# Fitting a minibinder to a Nocardiaceae cyclase

The binder covers a largely hydrophobic surface on a cyclase from Nocardiaceae, formed by a helical stretch and neighbouring loops. Leucines, a proline, glycines and tyrosines make up much of it, with an arginine toward one end.

Target sequence: MAFTIRLNTSIAANPADVFGLESDAVVHAESQGAYGESVRVDSKRSALRLGDEIDIRSRHLGVWFTLTSRITEYEPVRYFVDEQVTGPFASMRHEHFFLARRGHTQMVDIMSVEFRGGRLGAAVLDIPGKLYLRRVLCVRNAYIKKRAEAVRETRDP

Starting binder: SMTLKEYIEMLERAIGNDYTALAMLQYLEAVSTDGEHLAEVRRLIRQTKRNIRKTKRALAAARKAAGE

Computed backbone of the complex, before any changes:
Amino acid sequence: MAFTIRLNTSIAANPADVFGLESDAVVHAESQGAYGESVRVDSKRSALRLGDEIDIRSRHLGVWFTLTSRITEYEPVRYFVDEQVTGPFASMRHEHFFLARRGHTQMVDIMSVEFRGGRLGAAVLDIPGKLYLRRVLCVRNAYIKKRAEAVRETRDP
Amino acid sequence: SMTLKEYIEMLERAIGNDYTALAMLQYLEAVSTDGEHLAEVRRLIRQTKRNIRKTKRALAAARKAAGE
């Protein structure tokens, strides 16, 4: 079964800084350190761009997972999309928006996921899985917020 | 026209999914600090444990029908 997670995160930093952190593969791995995350990018650069593939390895609930995701839509500073190429989901698409507000960026995540499962598995996993993945995204977003706001503080002393 | 063997395999997968769901919920219970969220997580834990018990009973009956 498919479900969608929507998160809104208010960050006291400009959209270019927030976008730069969110679209950086090394920062992504740092933001998910609680899950032992490591990353490899096919382009060899940490700043992700259209068509780049990122291999993510992370540990969840005692099990190691790998996910290859590709940047399928990209508009600098404004938004990007990554989608699962191979990995533990039946499908995954994650949209990232960076909306300018007075003195802030509204970072919006829209993550659409379908778990692998037979007829009986979909309903059982959808709600617990949505809550779990929402927590994983919240951990990432708290790190991005902290990093971005620290950068702003050093720029505007 | 699912065979009995196919039905048994479906129930085994369902139990596996139930244990995965339970592990997710137990993690959330351990890390959550919001009382309303905790109440919902705990409700879902109870429901998942009930589902496991029901599915285990169905599996035992199906295996017996298949000749153990």

The 68-residue binder lays its first helix along this surface, from target L120 to R135. All structures and outcomes here are computed predictions that have not been checked by measurement. Each step makes one substitution in the parent, the best design so far.

## Step 1: L25A

Binder L25, in the first helix, rests against target P128. With L25A, the binder likely ranks below the parent.

The variant cannot be placed reliably on the target. Alanine probably falls short of the proline ring that leucine reaches, and L25 stays.

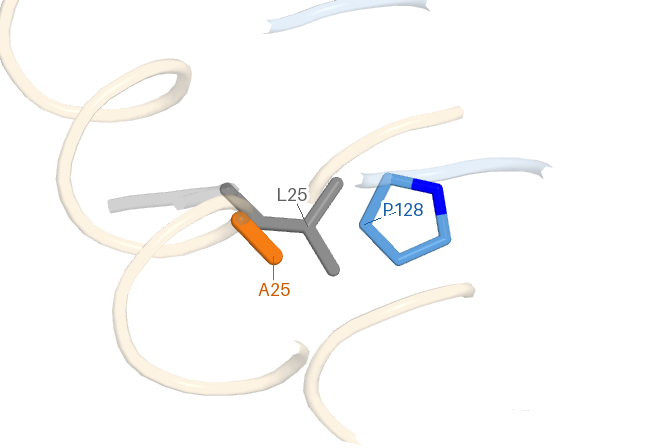
L25A beside target P128, with the old side chain in gray, the new one in orange and the target's residues in blue. Here and below, any dashes link polar atoms that lie close in one sampled model; the text goes by what most predictions agree on, which may be fewer bonds.

## Step 2: A14D

Here A14D is examined, at a first-helix position with no consistent target contact. Predicted binding is greatly diminished.

No dependable binding arrangement emerges. Aspartate may bring a charge too near target L120, or destabilize a helix that alanine supports. A14 stays.

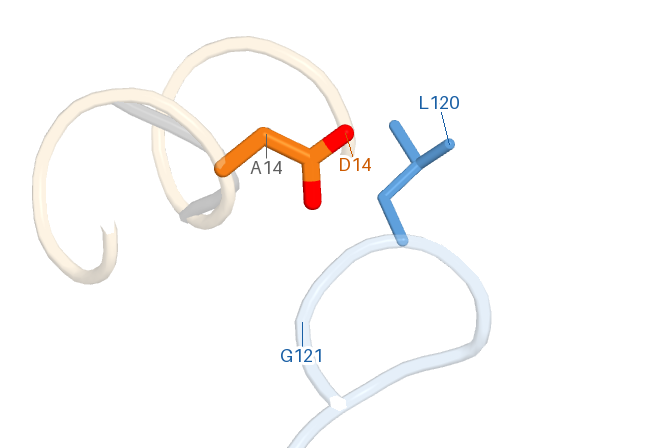
A14D overlaid on the parent's pose, near target L120 and G121.

## Step 3: M24W

Binder M24 sits mid-interface, against target L61, P128, G129 and Y132. M24W is predicted to be a strongly affinity-reducing change.

The binder's placement becomes uncertain. Tryptophan's large, rigid rings plausibly overfill a space that suits a slender chain, and the substitution is dropped.

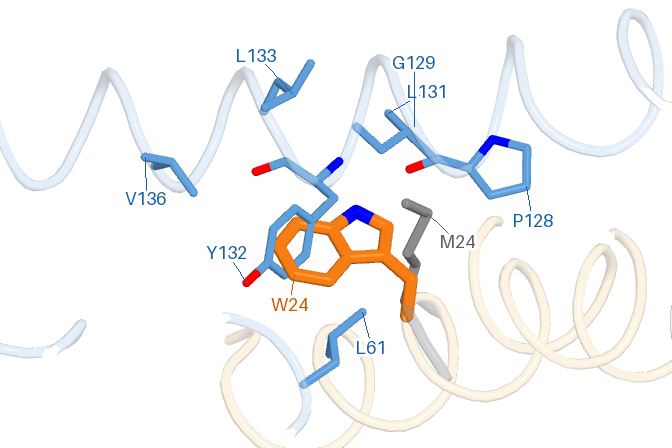
M24W overlaid on the parent's pose, among target residues including L61, P128, G129 and Y132.

## Step 4: M24L

M24L puts a similarly sized hydrophobic residue where methionine meets target L61, P128, G129 and Y132. The model says it weakens the interface.

Again the complex is poorly defined. Leucine costs less than tryptophan, but its branched end probably cannot follow the path of flexible methionine. M24 stays.

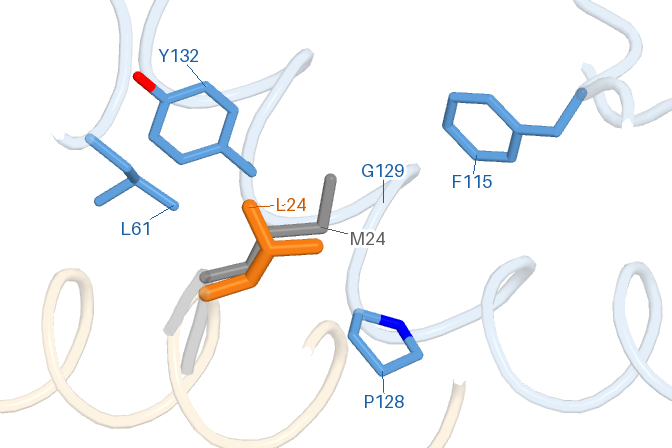
M24L among target L61, F115, P128, G129 and Y132.

## Step 5: H37F

Binder H37, in the second helix, only grazes target L131. H37F yields a binder expected to grip the target more firmly than the parent does.

F37 now lies against L131, and a nonpolar ring presumably suits that leucine better than polar histidine. Elsewhere, binder N17 gains a hydrogen bond to the backbone of target G121, and binder A23 meets target L61. This variant becomes the parent.

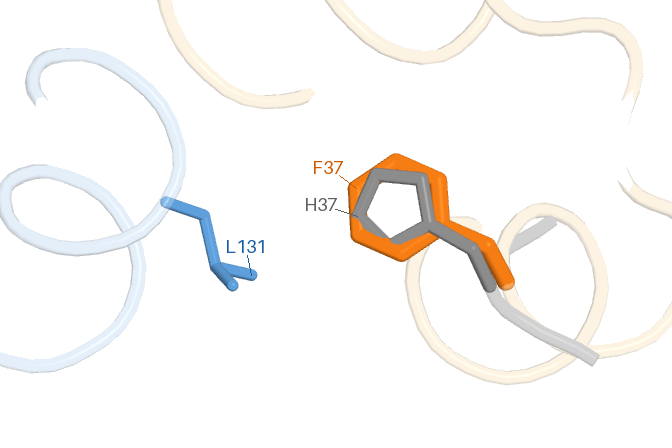
H37F beside target L131.

## Step 6: F37V

F37V exchanges the ring touching target L131 for a short, branched side chain. In the model, the variant looks like a much worse binder than the parent.

Its contacts cannot be assigned with confidence. Valine is hydrophobic too, but likely lacks the reach, and it is less comfortable in a helix. F37 stays.

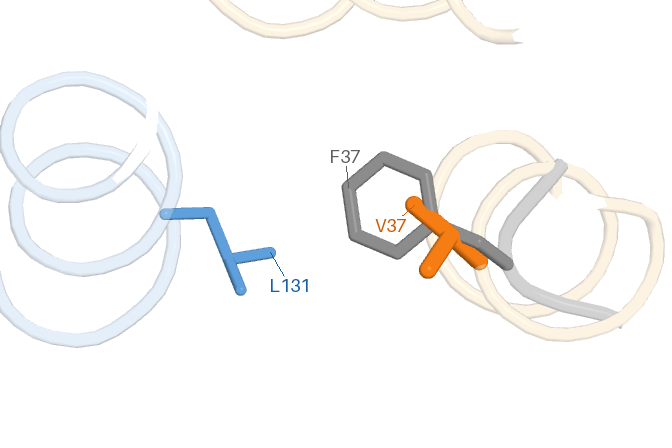
F37V overlaid on the parent's pose, beside target L131.

## Step 7: F37A

F37A cuts the same partner of target L131 down to a methyl group. With it, the binder likely ranks far below the parent.

The model finds no convincing placement. Since alanine favors helices, lost reach is the simpler explanation for both this result and valine's. F37 is kept.

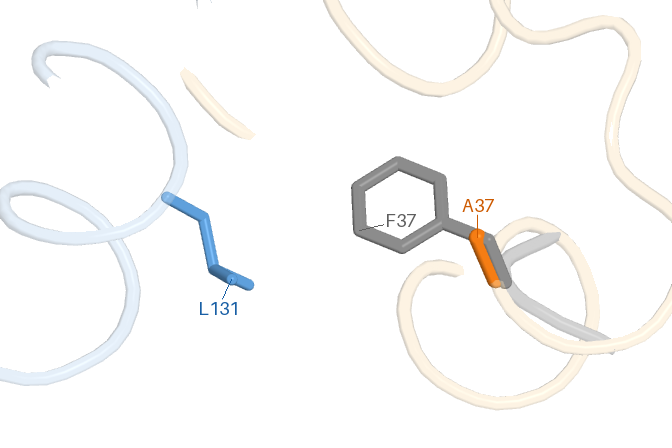
F37A overlaid on the parent's pose, beside target L131.

## Step 8: A21D

Here A21D is examined, where the binder's first helix sets a methyl group against target P128. Modelled binding is sharply diminished.

The variant has no well-defined position on the target. Aspartate would probably have to shed water against a proline ring that offers no hydrogen bond in return. A21 stays.

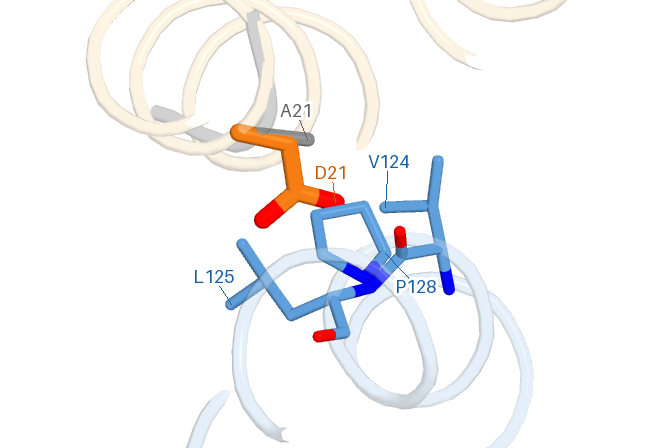
A21D overlaid on the parent's pose, near target V124, L125 and P128.

## Step 9: L28F

Binder L28, in the first helix, nestles among target L131, Y132 and R135. L28F is computed to reduce affinity substantially.

No trustworthy contacts can be read from the variant. The flat, wider ring may fit poorly among these side chains, even though phenylalanine suits nearby binder position 37. L28 stays.

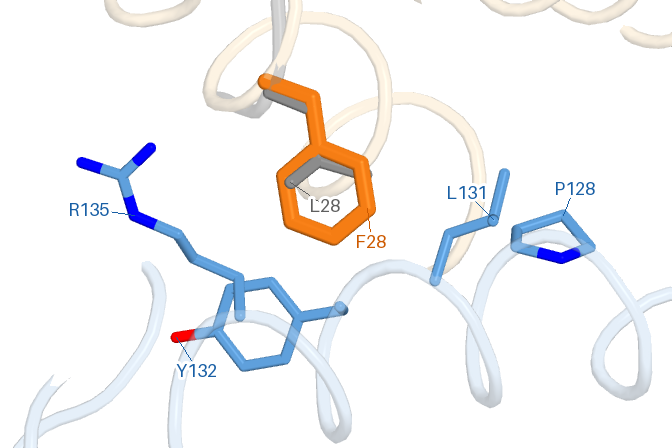
L28F overlaid on the parent's pose, among target P128, L131, Y132 and R135.

## Step 10: A21L

A21L enlarges the binder's side chain against target P128 without adding charge. The model says it severely weakens the interface.

The binding geometry is left unresolved. Both aspartate and leucine fare badly here, which suggests a shared problem of size: the helices may approach too closely for either. A21 is kept.

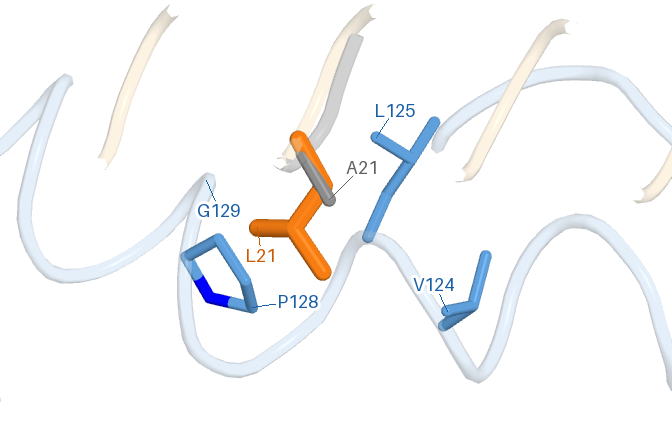
A21L overlaid on the parent's pose, near target V124, L125, P128 and G129.

## Step 11: L28V

L28V shortens the binder residue that touches target L131, Y132 and R135. It yields a binder predicted to grip far less firmly than the parent.

The model cannot settle how it sits. Valine may leave a gap and weaken the helix. Together with L28F, this points to a need for leucine's size and shape, and L28 remains.

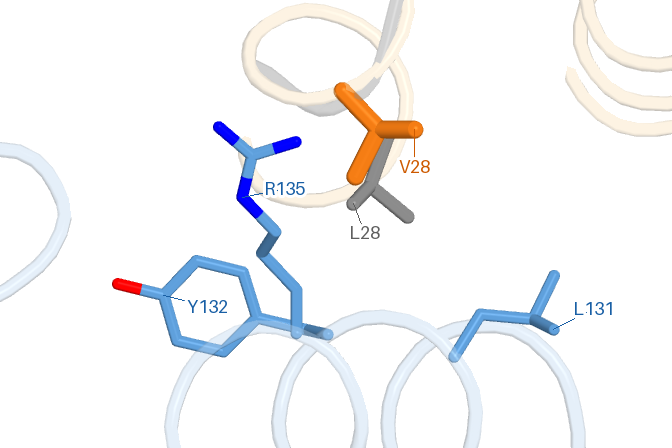
L28V overlaid on the parent's pose, beside target L131, Y132 and R135.

## Step 12: M24S

In the current parent, binder M24 touches target F115, P128, G129 and Y132. The M24S variant looks like a much worse binder in the prediction.

No reliable complex results. Small, polar serine probably leaves this hydrophobic space unfilled. With tryptophan and leucine also disfavored, the site seems to need both length and flexibility, and M24 remains.

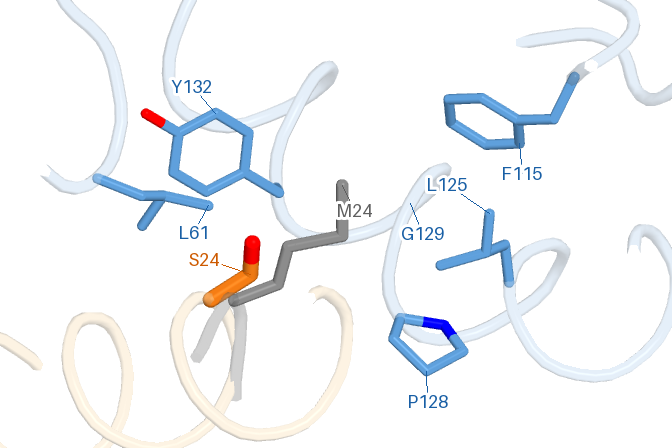
M24S overlaid on the parent's pose, among target L61, F115, L125, P128, G129 and Y132.

## Step 13: N17Y

Binder N17, in the first helix, touches target G121 and L125 and hydrogen-bonds to the G121 backbone. With N17Y, the binder likely ranks above the parent.

Y17 lies across target G121, A122 and L125. The hydrogen bond disappears, as does the contact between binder M10 and target L120. Glycine leaves an open patch on a helix, and covering it with a broad ring plausibly outweighs both losses. Y17 joins F37 in the new parent.

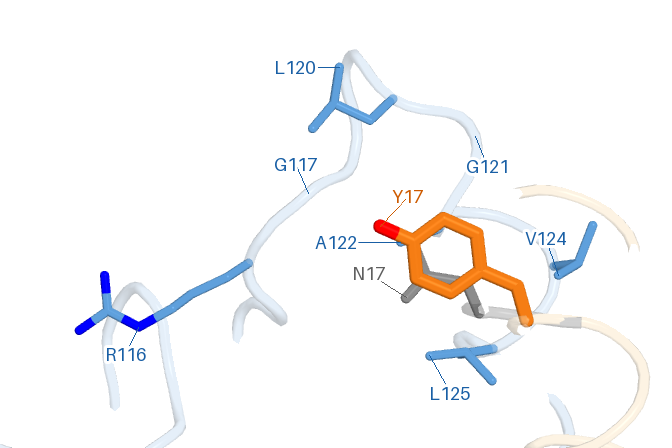
N17Y near target residues including L120, G121, A122, V124 and L125.

## Step 14: T20I

Here T20I is examined, one helical turn further along the binder, where threonine contacts target L125. Predicted binding is greatly enhanced.

I20 meets the same leucine, with hydrocarbon in place of a hydroxyl, probably a better match. Binder A14 and Y17 now reach target L120, and Y17 also reaches target V124. Meanwhile Y17 leaves target A122, and binder Y27 leaves target L61. Some of the gain may therefore come from the helix resettling. I20 is carried forward.

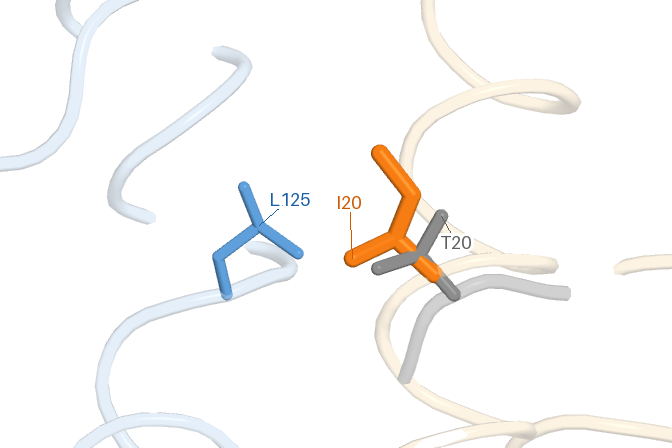
T20I beside target L125.

## Step 15: Y27E

Binder Y27, in the first helix, hydrogen-bonds to target Y35 and leans on both Y35 and Y132. Y27E is predicted to be roughly affinity-neutral.

E27 gives up Y35 but keeps contact with Y132 and forms a hydrogen bond to it. The new polar interaction may offset what is lost. The parent keeps Y27.

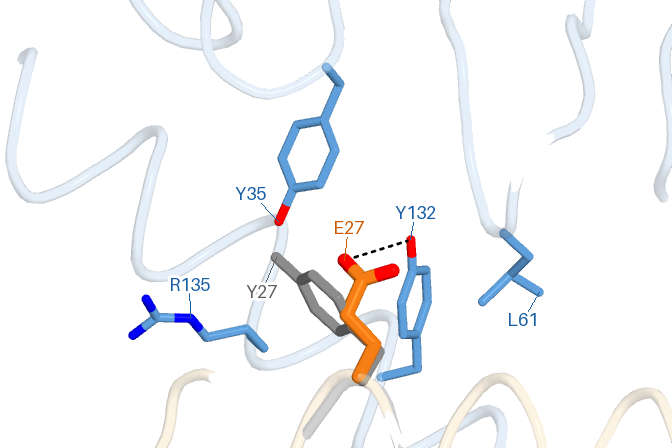
Y27E among target Y35, L61, Y132 and R135.

## Step 16: R63K

Binder R63, in the second helix, makes no lasting contact with the target. The model says R63K leaves the interface about as strong as before.

K63 has no consistent partner either, so a swap that preserves charge away from the interface presumably matters little. R63 stays.

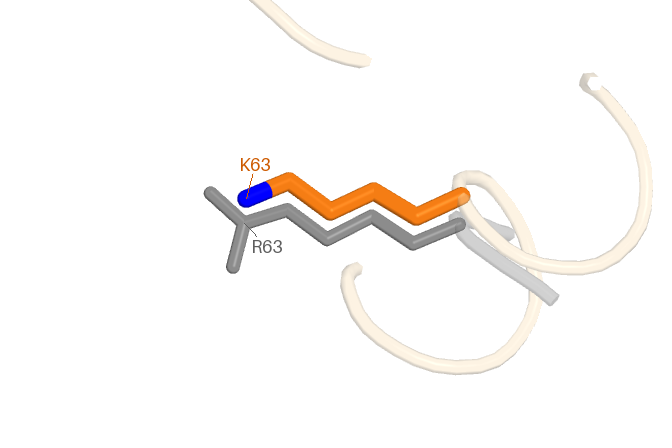
R63K, with no target residue close enough to be drawn.

## What this target wants from a binder

The best design carries H37F, N17Y and T20I. It is predicted to bind far better than the starting design, with a confidently modelled interface.

Final binder: SMTLKEYIEMLERAIGYDYIALAMLQYLEAVSTDGEFLAEVRRLIRQTKRNIRKTKRALAAARKAAGE

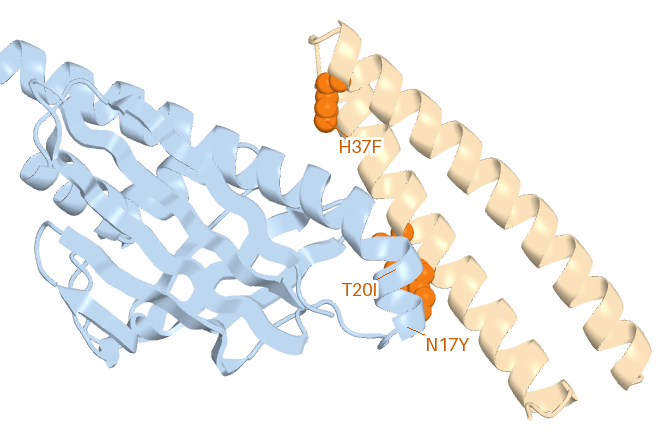
The final complex, with the target in pale blue, the binder in pale orange and the side chains changed by N17Y, T20I and H37F as orange spheres.

The predictions favor a closely fitted, mostly hydrophobic face on the binder's first helix. At one end, tyrosine at position 17 covers target L120, G121, V124 and L125, and isoleucine at 20 adds nonpolar contact with L125. In the middle, target P128 is best met by a small alanine at 21, a flexible methionine at 24 and a leucine at 25. Further along, leucine at 28 fits among target L131, Y132 and R135, while phenylalanine at 37 reaches L131 from the second helix.

Binder position 27 accepts tyrosine or glutamate, each hydrogen-bonding to a target tyrosine, and position 63 accepts arginine or lysine. The predictions disfavor aspartate at 14 or 21, extra bulk at 21, 24 or 28, and shorter side chains at 24, 25, 28 or 37. The gains come from making polar contact residues more hydrophobic while leaving the central fit as it is.